Engineer: What surface does this nanobody cover on its target, a NUDIX domain-containing protein from Bacillaceae?

Analyst: A patch of helices, loops and a few strand residues, mixing hydrophobic side chains with polar and charged ones. All structures and binding outcomes here are computer predictions, not measurements.

Engineer: The target sequence is MKERSILQNPLVIQKSIHSPTANARCIPLADFIFKKRFGIEKNEGYKTNKRLAVRGILFQEGKILMVKSNLGDYKLPGGGVDDGEEDKEALIREIQEETGFRNCQVRQFAGEIVESHLDIYDPEATFEMTSRYYFCEWWGEKGGQQLDPYEEDQDFTPVWISVEKALAQNGKILGQTKKNTWIERENYVLDQLLNNVQTS

The starting nanobody is QVQLQESGGGLVQPGGSLRLSCAASGSLFDLFSMGWYRQTPGNQRELVATINVVDDTEYADSLKGRFTISRENAENTVYLQMNSLKPEDTAIYYCKYTVLSFWGRSVSYWGQGTQVTVSS

Folding the sequences together gives this model.
């Protein structure tokens, strides 16, 4: 029996050698798409207040671009999609605002996570956040951050960090609390990346 | 809902030391950051140091090595040890307690401020 070529590794797509920087990196296969739901799944007569967010997965030299808060957690850069924005447009804007990295290229869709909880500001509503994740690339210029007041309060700081270290740190923070779905969400994503994407 | 009590400010000679403390009370949170900020007249508050529940610290670059932030686990109190004080450290020092709300938005609480004066 003749074996198929192992050069068709389904978990790795080499970056094109046509790149001006000639940097190779792993790109997940089209079937690497995660989907997950966290929180309350019932909407028993409650209306649902919905938000859509986009988040970027950007690797360079075996590290991933993340934003560290003064609470100690690591988050992928991203944020809400404004009315009339498309996902790509919103993600480029949010990465620039949170990290100062300009002109990022949005690539393959990586997955979607939905978080649902009772709305703290509307006692008869459920709040539902949908986060869409995209692989990104960056070769451009880095400028300054443009943080909103809540991001300033958290001292958002862009960092290049290994997936393993970010995952471990978020796990340490999760050990200090009984409930924190956004850190669980990011750790789910980091775990998916660690197990399915080559980072160096 | 969160009350902050600052102490330890005062007048000190250049080269001297002070230790500020900030005790948090009231409806406290599991995940928080505490920190010190300072302000001179006509300027915005600037970061001095922060510490979180896993004892990660951050410092303003210009203050590294002279100032140390720490906290007492059981008492919800943070301290700022200020050594080798200089006249330019003269400011009102504010304690800040920052928490994340359910949706990842922050809420911050500020102390009343304590004056530190380094006389030349």
């Amino acid at each position: 029996m003749k074996e198929r070529s192992i050069l068709q590794n389904p978990l790795v797509i080499q970056k094109s050698i046509h790149s001006p920087t000639a940097n190779a990196r792993c790109i997940p296969l089209a079937d690497f798409i995660f989907k997950k739901r966290f929180g309350i799944e019932k909407n028993e007569g409650y209306k649902t207040n919905k938000r859509l967010a986009v988040r970027g997965i950007l690797f360079q030299e075996g590290k991933i671009l993340m934003v560290k808060s003064n609470l100690g957690d690591y988050k992928l850069p991203g944020g809400g999609v404004d009315d009339g924005e498309e996902d790509k447009e919103a993600l480029i804007r949010e990465i620039q605002e949170e990290t100062g990295f300009r002109n990022c290229q949005v690539r393959q869709f990586a997955g979607e996570i939905v978080e649902s909880h009772l709305d703290i500001y509307d006692p008869e509503a459920t709040f539902e956040m949908t986060s869409r994740y995209y692989f990104c690339e960056w070769w451009g210029e880095k400028g300054g951050q443009q943080l909103d007041p809540y991001e300033e309060d958290q001292d958002f700081t862009p960092v290049w960090i290994s997936v393993e270290k970010a995952l471990a740190q978020n796990g340490k923070i999760l050990g200090q609390t009984k409930k924190n779905t956004w850190i669980e969400r990011e750790n789910y994503v980091l775990d998916q990346l660690l197990n399915n994407v080559q980072t160096s | 809902q969160v009350q902050l009590q600052e102490s330890g400010g005062g007048l000190v000679q250049p080269g001297g030391s002070l230790r500020l403390s900030c005790a948090a009370s009231g409806s406290l949170f599991d995940l928080f950051s505490m920190g010190w900020y300072r302000q001179t007249p006509g300027n915005q508050r600037e970061l001095v140091a922060t510490i979180n529940v896993v004892d990660d610290t951050e410092y303003a670059d210009s203050l590294k090595g002279r100032f140390t932030i720490s906290r007492e686990n059981a008492e919800n109190t943070v301290y700022l040890q200020m050594n080798s004080l200089k006249p330019e450290d003269t400011a009102i020092y504010y304690c800040k307690y920052t928490v994340l709300s359910f949706w990842g938005r922050s809420v911050s609480y500020w102390g009343q401020g304590t004056q530190v004066t380094v006389s030349s």

Numbering runs sequentially along each chain, without an antibody scheme. Each variant is compared with the template, the best design so far. Should D30Y with S108R be considered a gain-of-binding variant?

Analyst: No, it is predicted to lose a great deal of binding. In the template, CDR1's D30 only grazes target Q176 and T177, while CDR3's S108 hydrogen-bonds to target D153. Arginine might seem to suit that acid, but the variant has no reliable pose, so neither edit can be singled out.

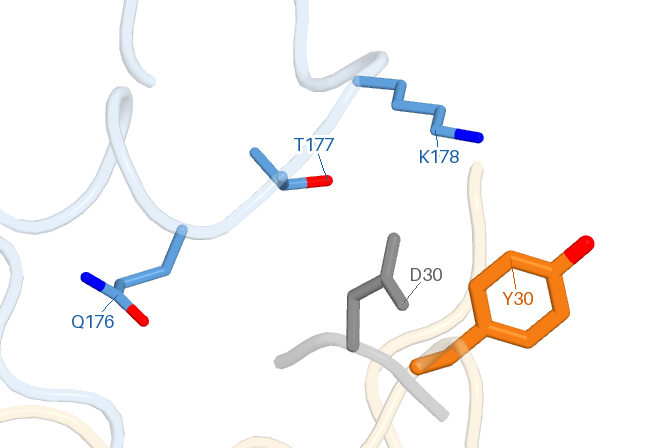
D30Y is laid onto the template's pose near target Q176, T177 and K178, with the old side chain gray, the new one orange and target residues blue. The close-ups each come from a single predicted structure, whose polar contacts are dashed; a bond that most other predictions lack is treated as absent in the text.

Engineer: Does V99Q with R105K impair binding?

Analyst: No, predicted binding improves greatly, and this becomes the template. Both edits are in CDR3. V99 has no steady contact, and Q99 just brushes target L71. R105 lies against target Y150 but close to the positive target R51. K105 keeps the Y150 contact without that close approach, which may ease repulsion. The pose also shifts, and binder V53 gains a backbone hydrogen bond with target L71, so the credit belongs to the pair.

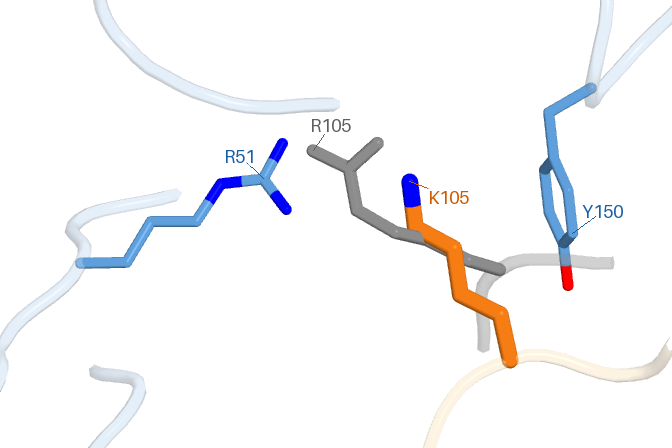
R105K is shown with target R51 and Y150.

Engineer: What does L31N with G104D do to binding?

Analyst: It sharply weakens predicted binding. CDR1's L31 rests against target Q176 and T177, whereas the polar N31 keeps only T177. CDR3's G104 skims target I120 and W182, and D104 makes only faint contacts, with target R55, Y150 and W182. Backbone hydrogen bonds from binder V53 to target L71 and binder S101 to target N180 disappear. Lost hydrophobic packing or lost glycine flexibility could be responsible.

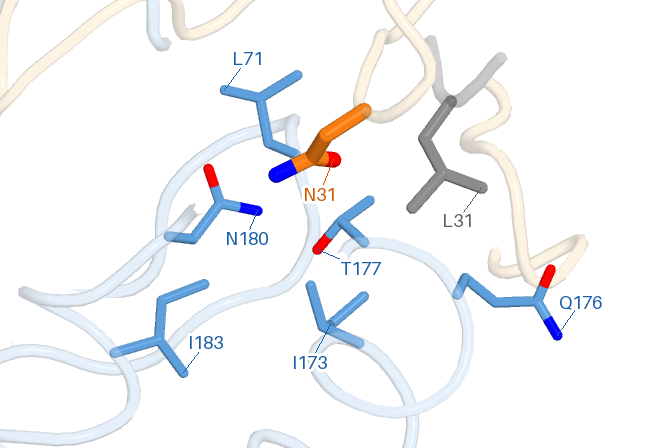
L31N is shown among target L71, I173, Q176, T177, N180 and I183.

Engineer: Does the F102R and G104D variant enhance binding?

Analyst: No, it greatly reduces predicted binding. CDR3's F102 lies against target K179, while R102 meets target Y121 instead. D104 again finds no firm partner. The pose moves, and framework Y37 loses its hydrogen bond to target D155. A positive arginine plausibly suits a lysine neighbor less than an aromatic ring does, though either edit could drive the loss.

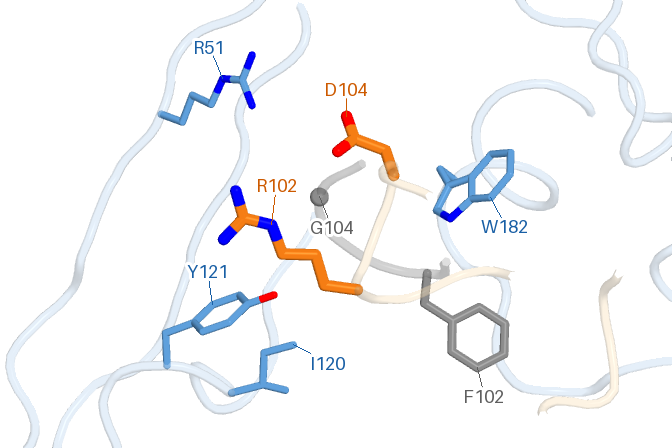
F102R and G104D are shown near target R51, I120, Y121 and W182, with the old binder laid onto the new pose.

Engineer: Give a verdict on S33V with F102R: tighter, looser, or same binding?

Analyst: Looser, by prediction. CDR1's S33 hydrogen-bonds to the backbone of target N70 and touches L71. Valine touches both but has no hydroxyl for that bond. R102 makes only glancing contacts, target K179 among them. The pose shifts and again breaks the bond from binder Y37 to target D155, and new hydrogen bonds elsewhere apparently do not compensate.

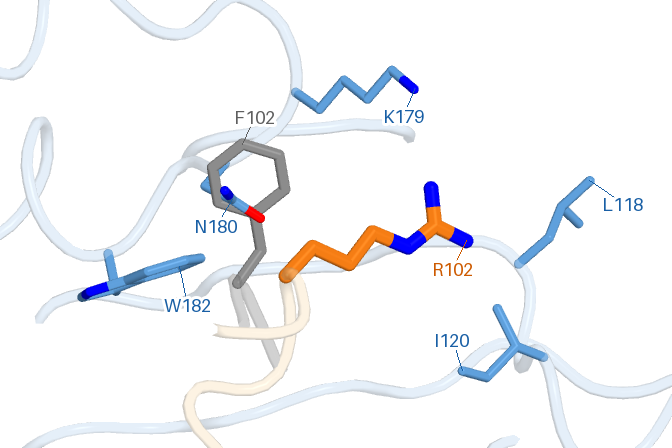
F102R is shown near target L118, I120, K179, N180 and W182, with the old binder laid onto the new pose.

Engineer: If we introduced F102R with S106I, should we expect the binder to improve?

Analyst: No, expect a steep decline. CDR3's S106 sits loosely among target L71, Y150, Q154 and W182, a partly hydrophobic spot that isoleucine might be thought to fill. But the ring that meets target K179 is removed too, and the variant's placement is too uncertain for contacts to explain the result.

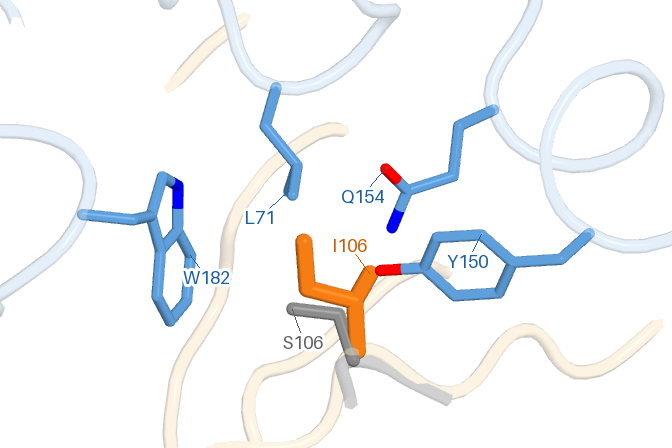
S106I is laid onto the template's pose among target L71, Y150, Q154 and W182.

Engineer: Should L31N with F102R be considered a gain-of-binding variant?

Analyst: No, it is predicted to lose binding heavily. N31 again keeps target T177 but not Q176, and R102 only skirts target K179 through W182. Binder V53 also loses its backbone bond with target L71. Exchanging two hydrophobic side chains for polar ones probably costs useful packing.

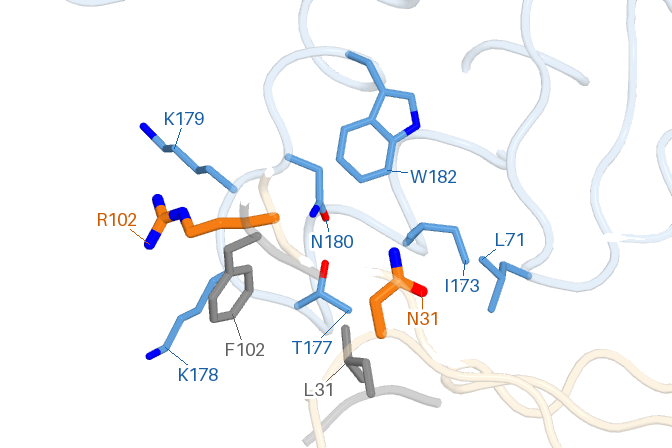
L31N and F102R are shown with target L71, I173, T177, K179, N180 and W182.

Engineer: Does E58D with S106N impair binding?

Analyst: No, it improves predicted binding, and both edits join the template. In CDR2, the shorter D58 keeps the salt bridge that E58 makes with target K68, though it packs less. Where S106 is loose, N106 fits against target L71, Q154 and W182, hydrogen-bonds to Q154 and makes a backbone bond to Y150. An amide that both fills space and bonds is the likelier source of the gain, but no variant isolates it.

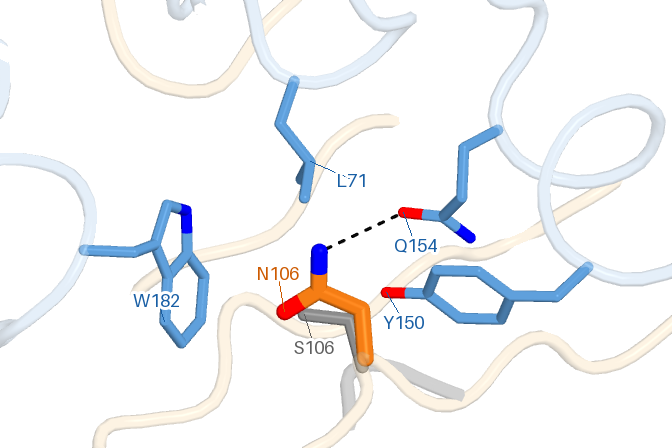
S106N is shown among target L71, Y150, Q154 and W182.

Engineer: What does G104D with N106I do to binding?

Analyst: It weakens predicted binding substantially. D104 presses on target W182, which glycine only grazes, placing a charge against an aromatic ring. I106 keeps the packing and the backbone bond to target Y150 but cannot hydrogen-bond to Q154. Binder V53 also slips off target L71 and I173. Filling the space at 106 does not seem sufficient, at least alongside D104.

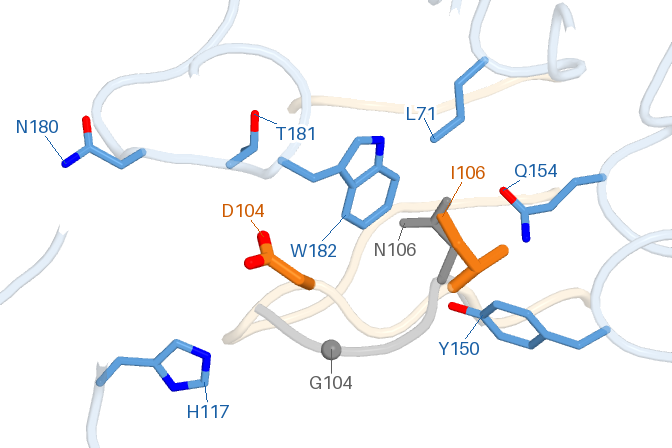
N106I and G104D are shown with target L71, H117, Y150, Q154 and W182.

Engineer: Does the L31N and N106I variant enhance binding?

Analyst: No, predicted binding falls a long way. The edits remove the leucine that meets target Q176 and T177 and the amide that bonds to target Q154. No dependable pose emerges, so what replaces those contacts is unknown.

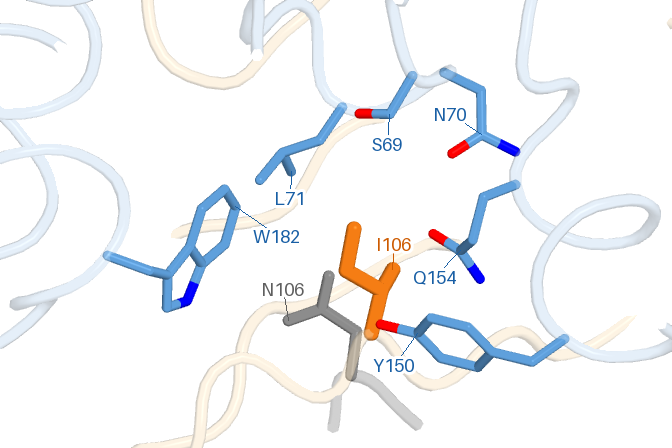
N106I is shown near target N70, L71, Y150, Q154 and W182.

Engineer: And F102R with N106I: tighter, looser, or the same?

Analyst: Much looser, as modelled. This gives up the ring against target K179 and the amide at target Q154. As with the earlier pairing of R102 and I106, the binder cannot be placed with confidence. Losing two CDR3 supports at once is a plausible reason.

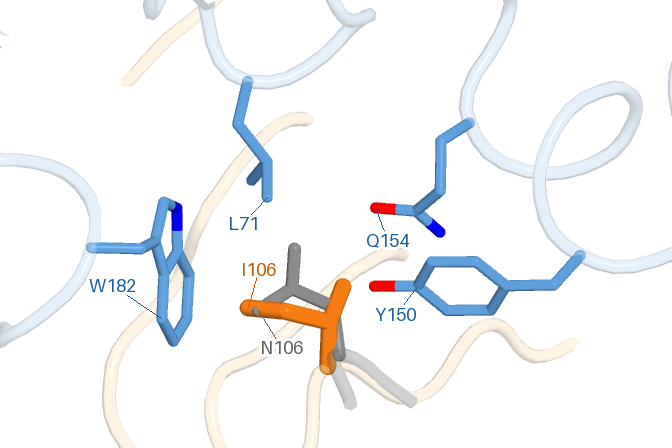
N106I is laid onto the template's pose among target L71, Y150, Q154 and W182.

Engineer: If we introduced S33V with N106I, should we expect improvement?

Analyst: No, expect a large decline. V33 touches target N70 and L71 without serine's hydrogen bond. I106 meets only target Y150 and Q154, losing both of asparagine's hydrogen bonds and its contact with L71 and W182. Binder Y37's bond to target D155 goes too. These positions seem to need polar groups despite their hydrophobic neighbors.

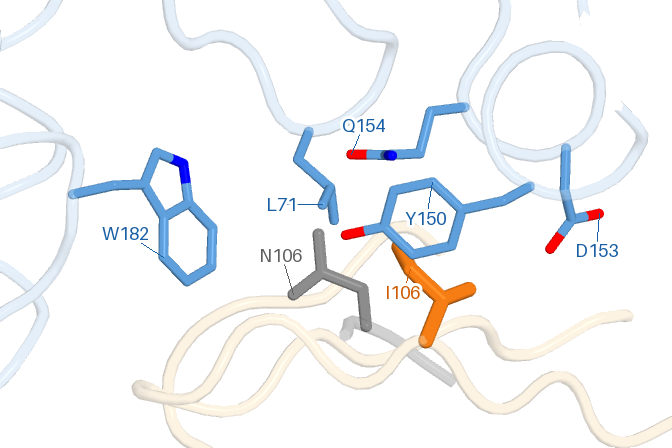
N106I is shown with target L71, Y150, D153, Q154 and W182.

Engineer: Should S33T with V54H be considered a gain-of-binding variant?

Analyst: No, a large loss is predicted. Threonine keeps a hydroxyl where S33 bonds to target N70, but adds a methyl group. Histidine puts a larger, polar ring where CDR2's V54 nestles against target K172 and I173. Either might crowd the interface, but there is no trustworthy pose to show it.

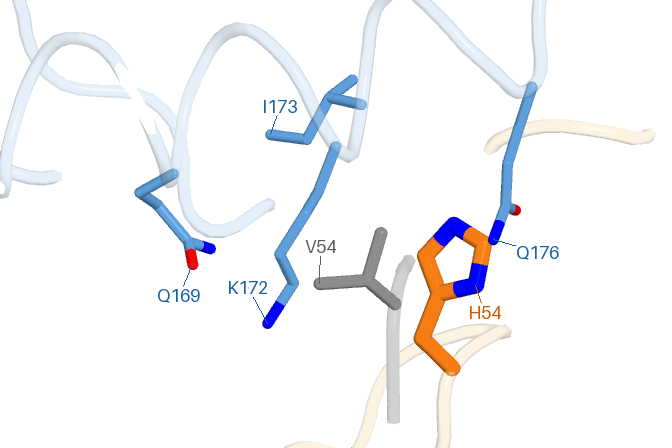
V54H is laid onto the template's pose near target Q169, K172, I173 and Q176.

Engineer: Does S101G with S108Y impair binding?

Analyst: Yes, predicted binding is severely impaired. CDR3's S101 bonds to target N180 through its backbone, which glycine could also do, though it may loosen the loop. Tyrosine is far bulkier than the S108 that bonds to target D153. The pose is unresolved, but both large replacements at 108 occur in weaker variants, hinting that a small residue fits better.

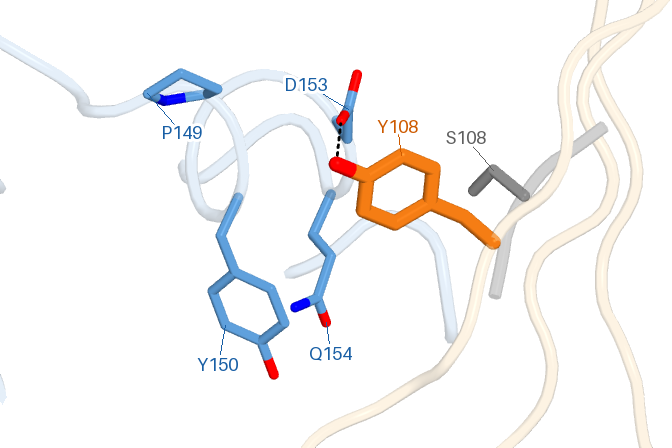
S108Y is shown near target P149, Y150, D153 and Q154.

Engineer: What does S33N with D58E do to binding?

Analyst: It greatly weakens predicted binding. N33 keeps the hydrogen bond to target N70's backbone and touches N70 and L71, while E58 loses the salt bridge to target K68. Glutamate makes that bridge in an earlier template, so its length alone is no explanation. Perhaps the larger N33 nudges the binder, since binder Y37 loses its bond to target D155 and binder V53 leaves target L71.

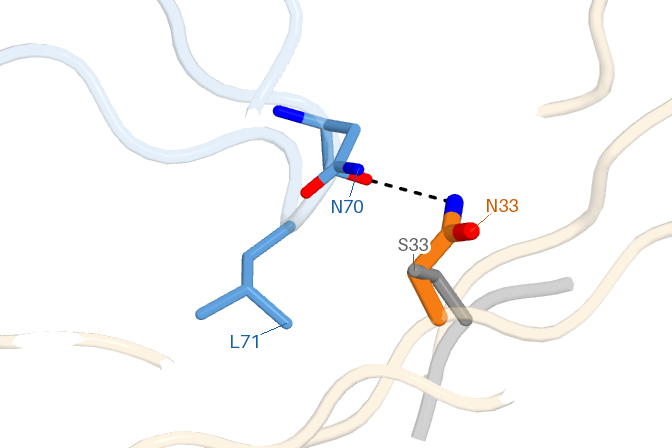
S33N is shown with target N70 and L71.

Engineer: Which design comes out best overall?

Analyst: The one carrying E58D, V99Q, R105K and S106N. It is predicted to bind far better than the start, with moderate confidence in its interface.

Its sequence is QVQLQESGGGLVQPGGSLRLSCAASGSLFDLFSMGWYRQTPGNQRELVATINVVDDTDYADSLKGRFTISRENAENTVYLQMNSLKPEDTAIYYCKYTQLSFWGKNVSYWGQGTQVTVSS

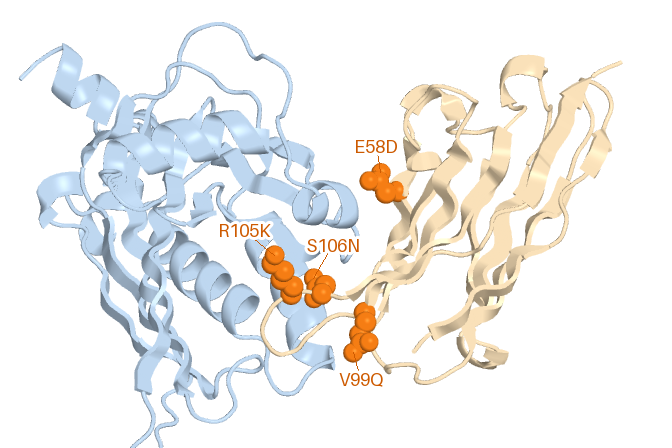
The whole final complex is shown with the target pale blue, the binder pale orange and side chains that differ from the start as orange spheres.

Engineer: What does this target want from a binder?

Analyst: The predictions favor hydrophobic packing secured by polar contacts. Binder V53 and L100 cover target L71, with L100 also reaching W182. Binder L31 meets target Q176 and T177, V54 meets K172 and I173, and the aromatic F102 and W103 meet K179 and the H117 and I120 pair, respectively.

On the polar side, they favor binder acids at 56 and 58 for target K172 and K68, binder K96 and S108 for target D153, and binder Y37 for target D155. They also favor a small serine at binder 33 for target N70's backbone, asparagine at 106 for target Q154, and lysine at 105, alongside Q99, against target Y150.

They disfavor asparagine at binder 31, arginine at 102, aspartate in place of G104, isoleucine at 106 and bulkier residues at 33, 54 or 108. Every edit comes paired with another, so these warnings are firmest where losses recur with different partners, as at 31, 102, 104 and 106.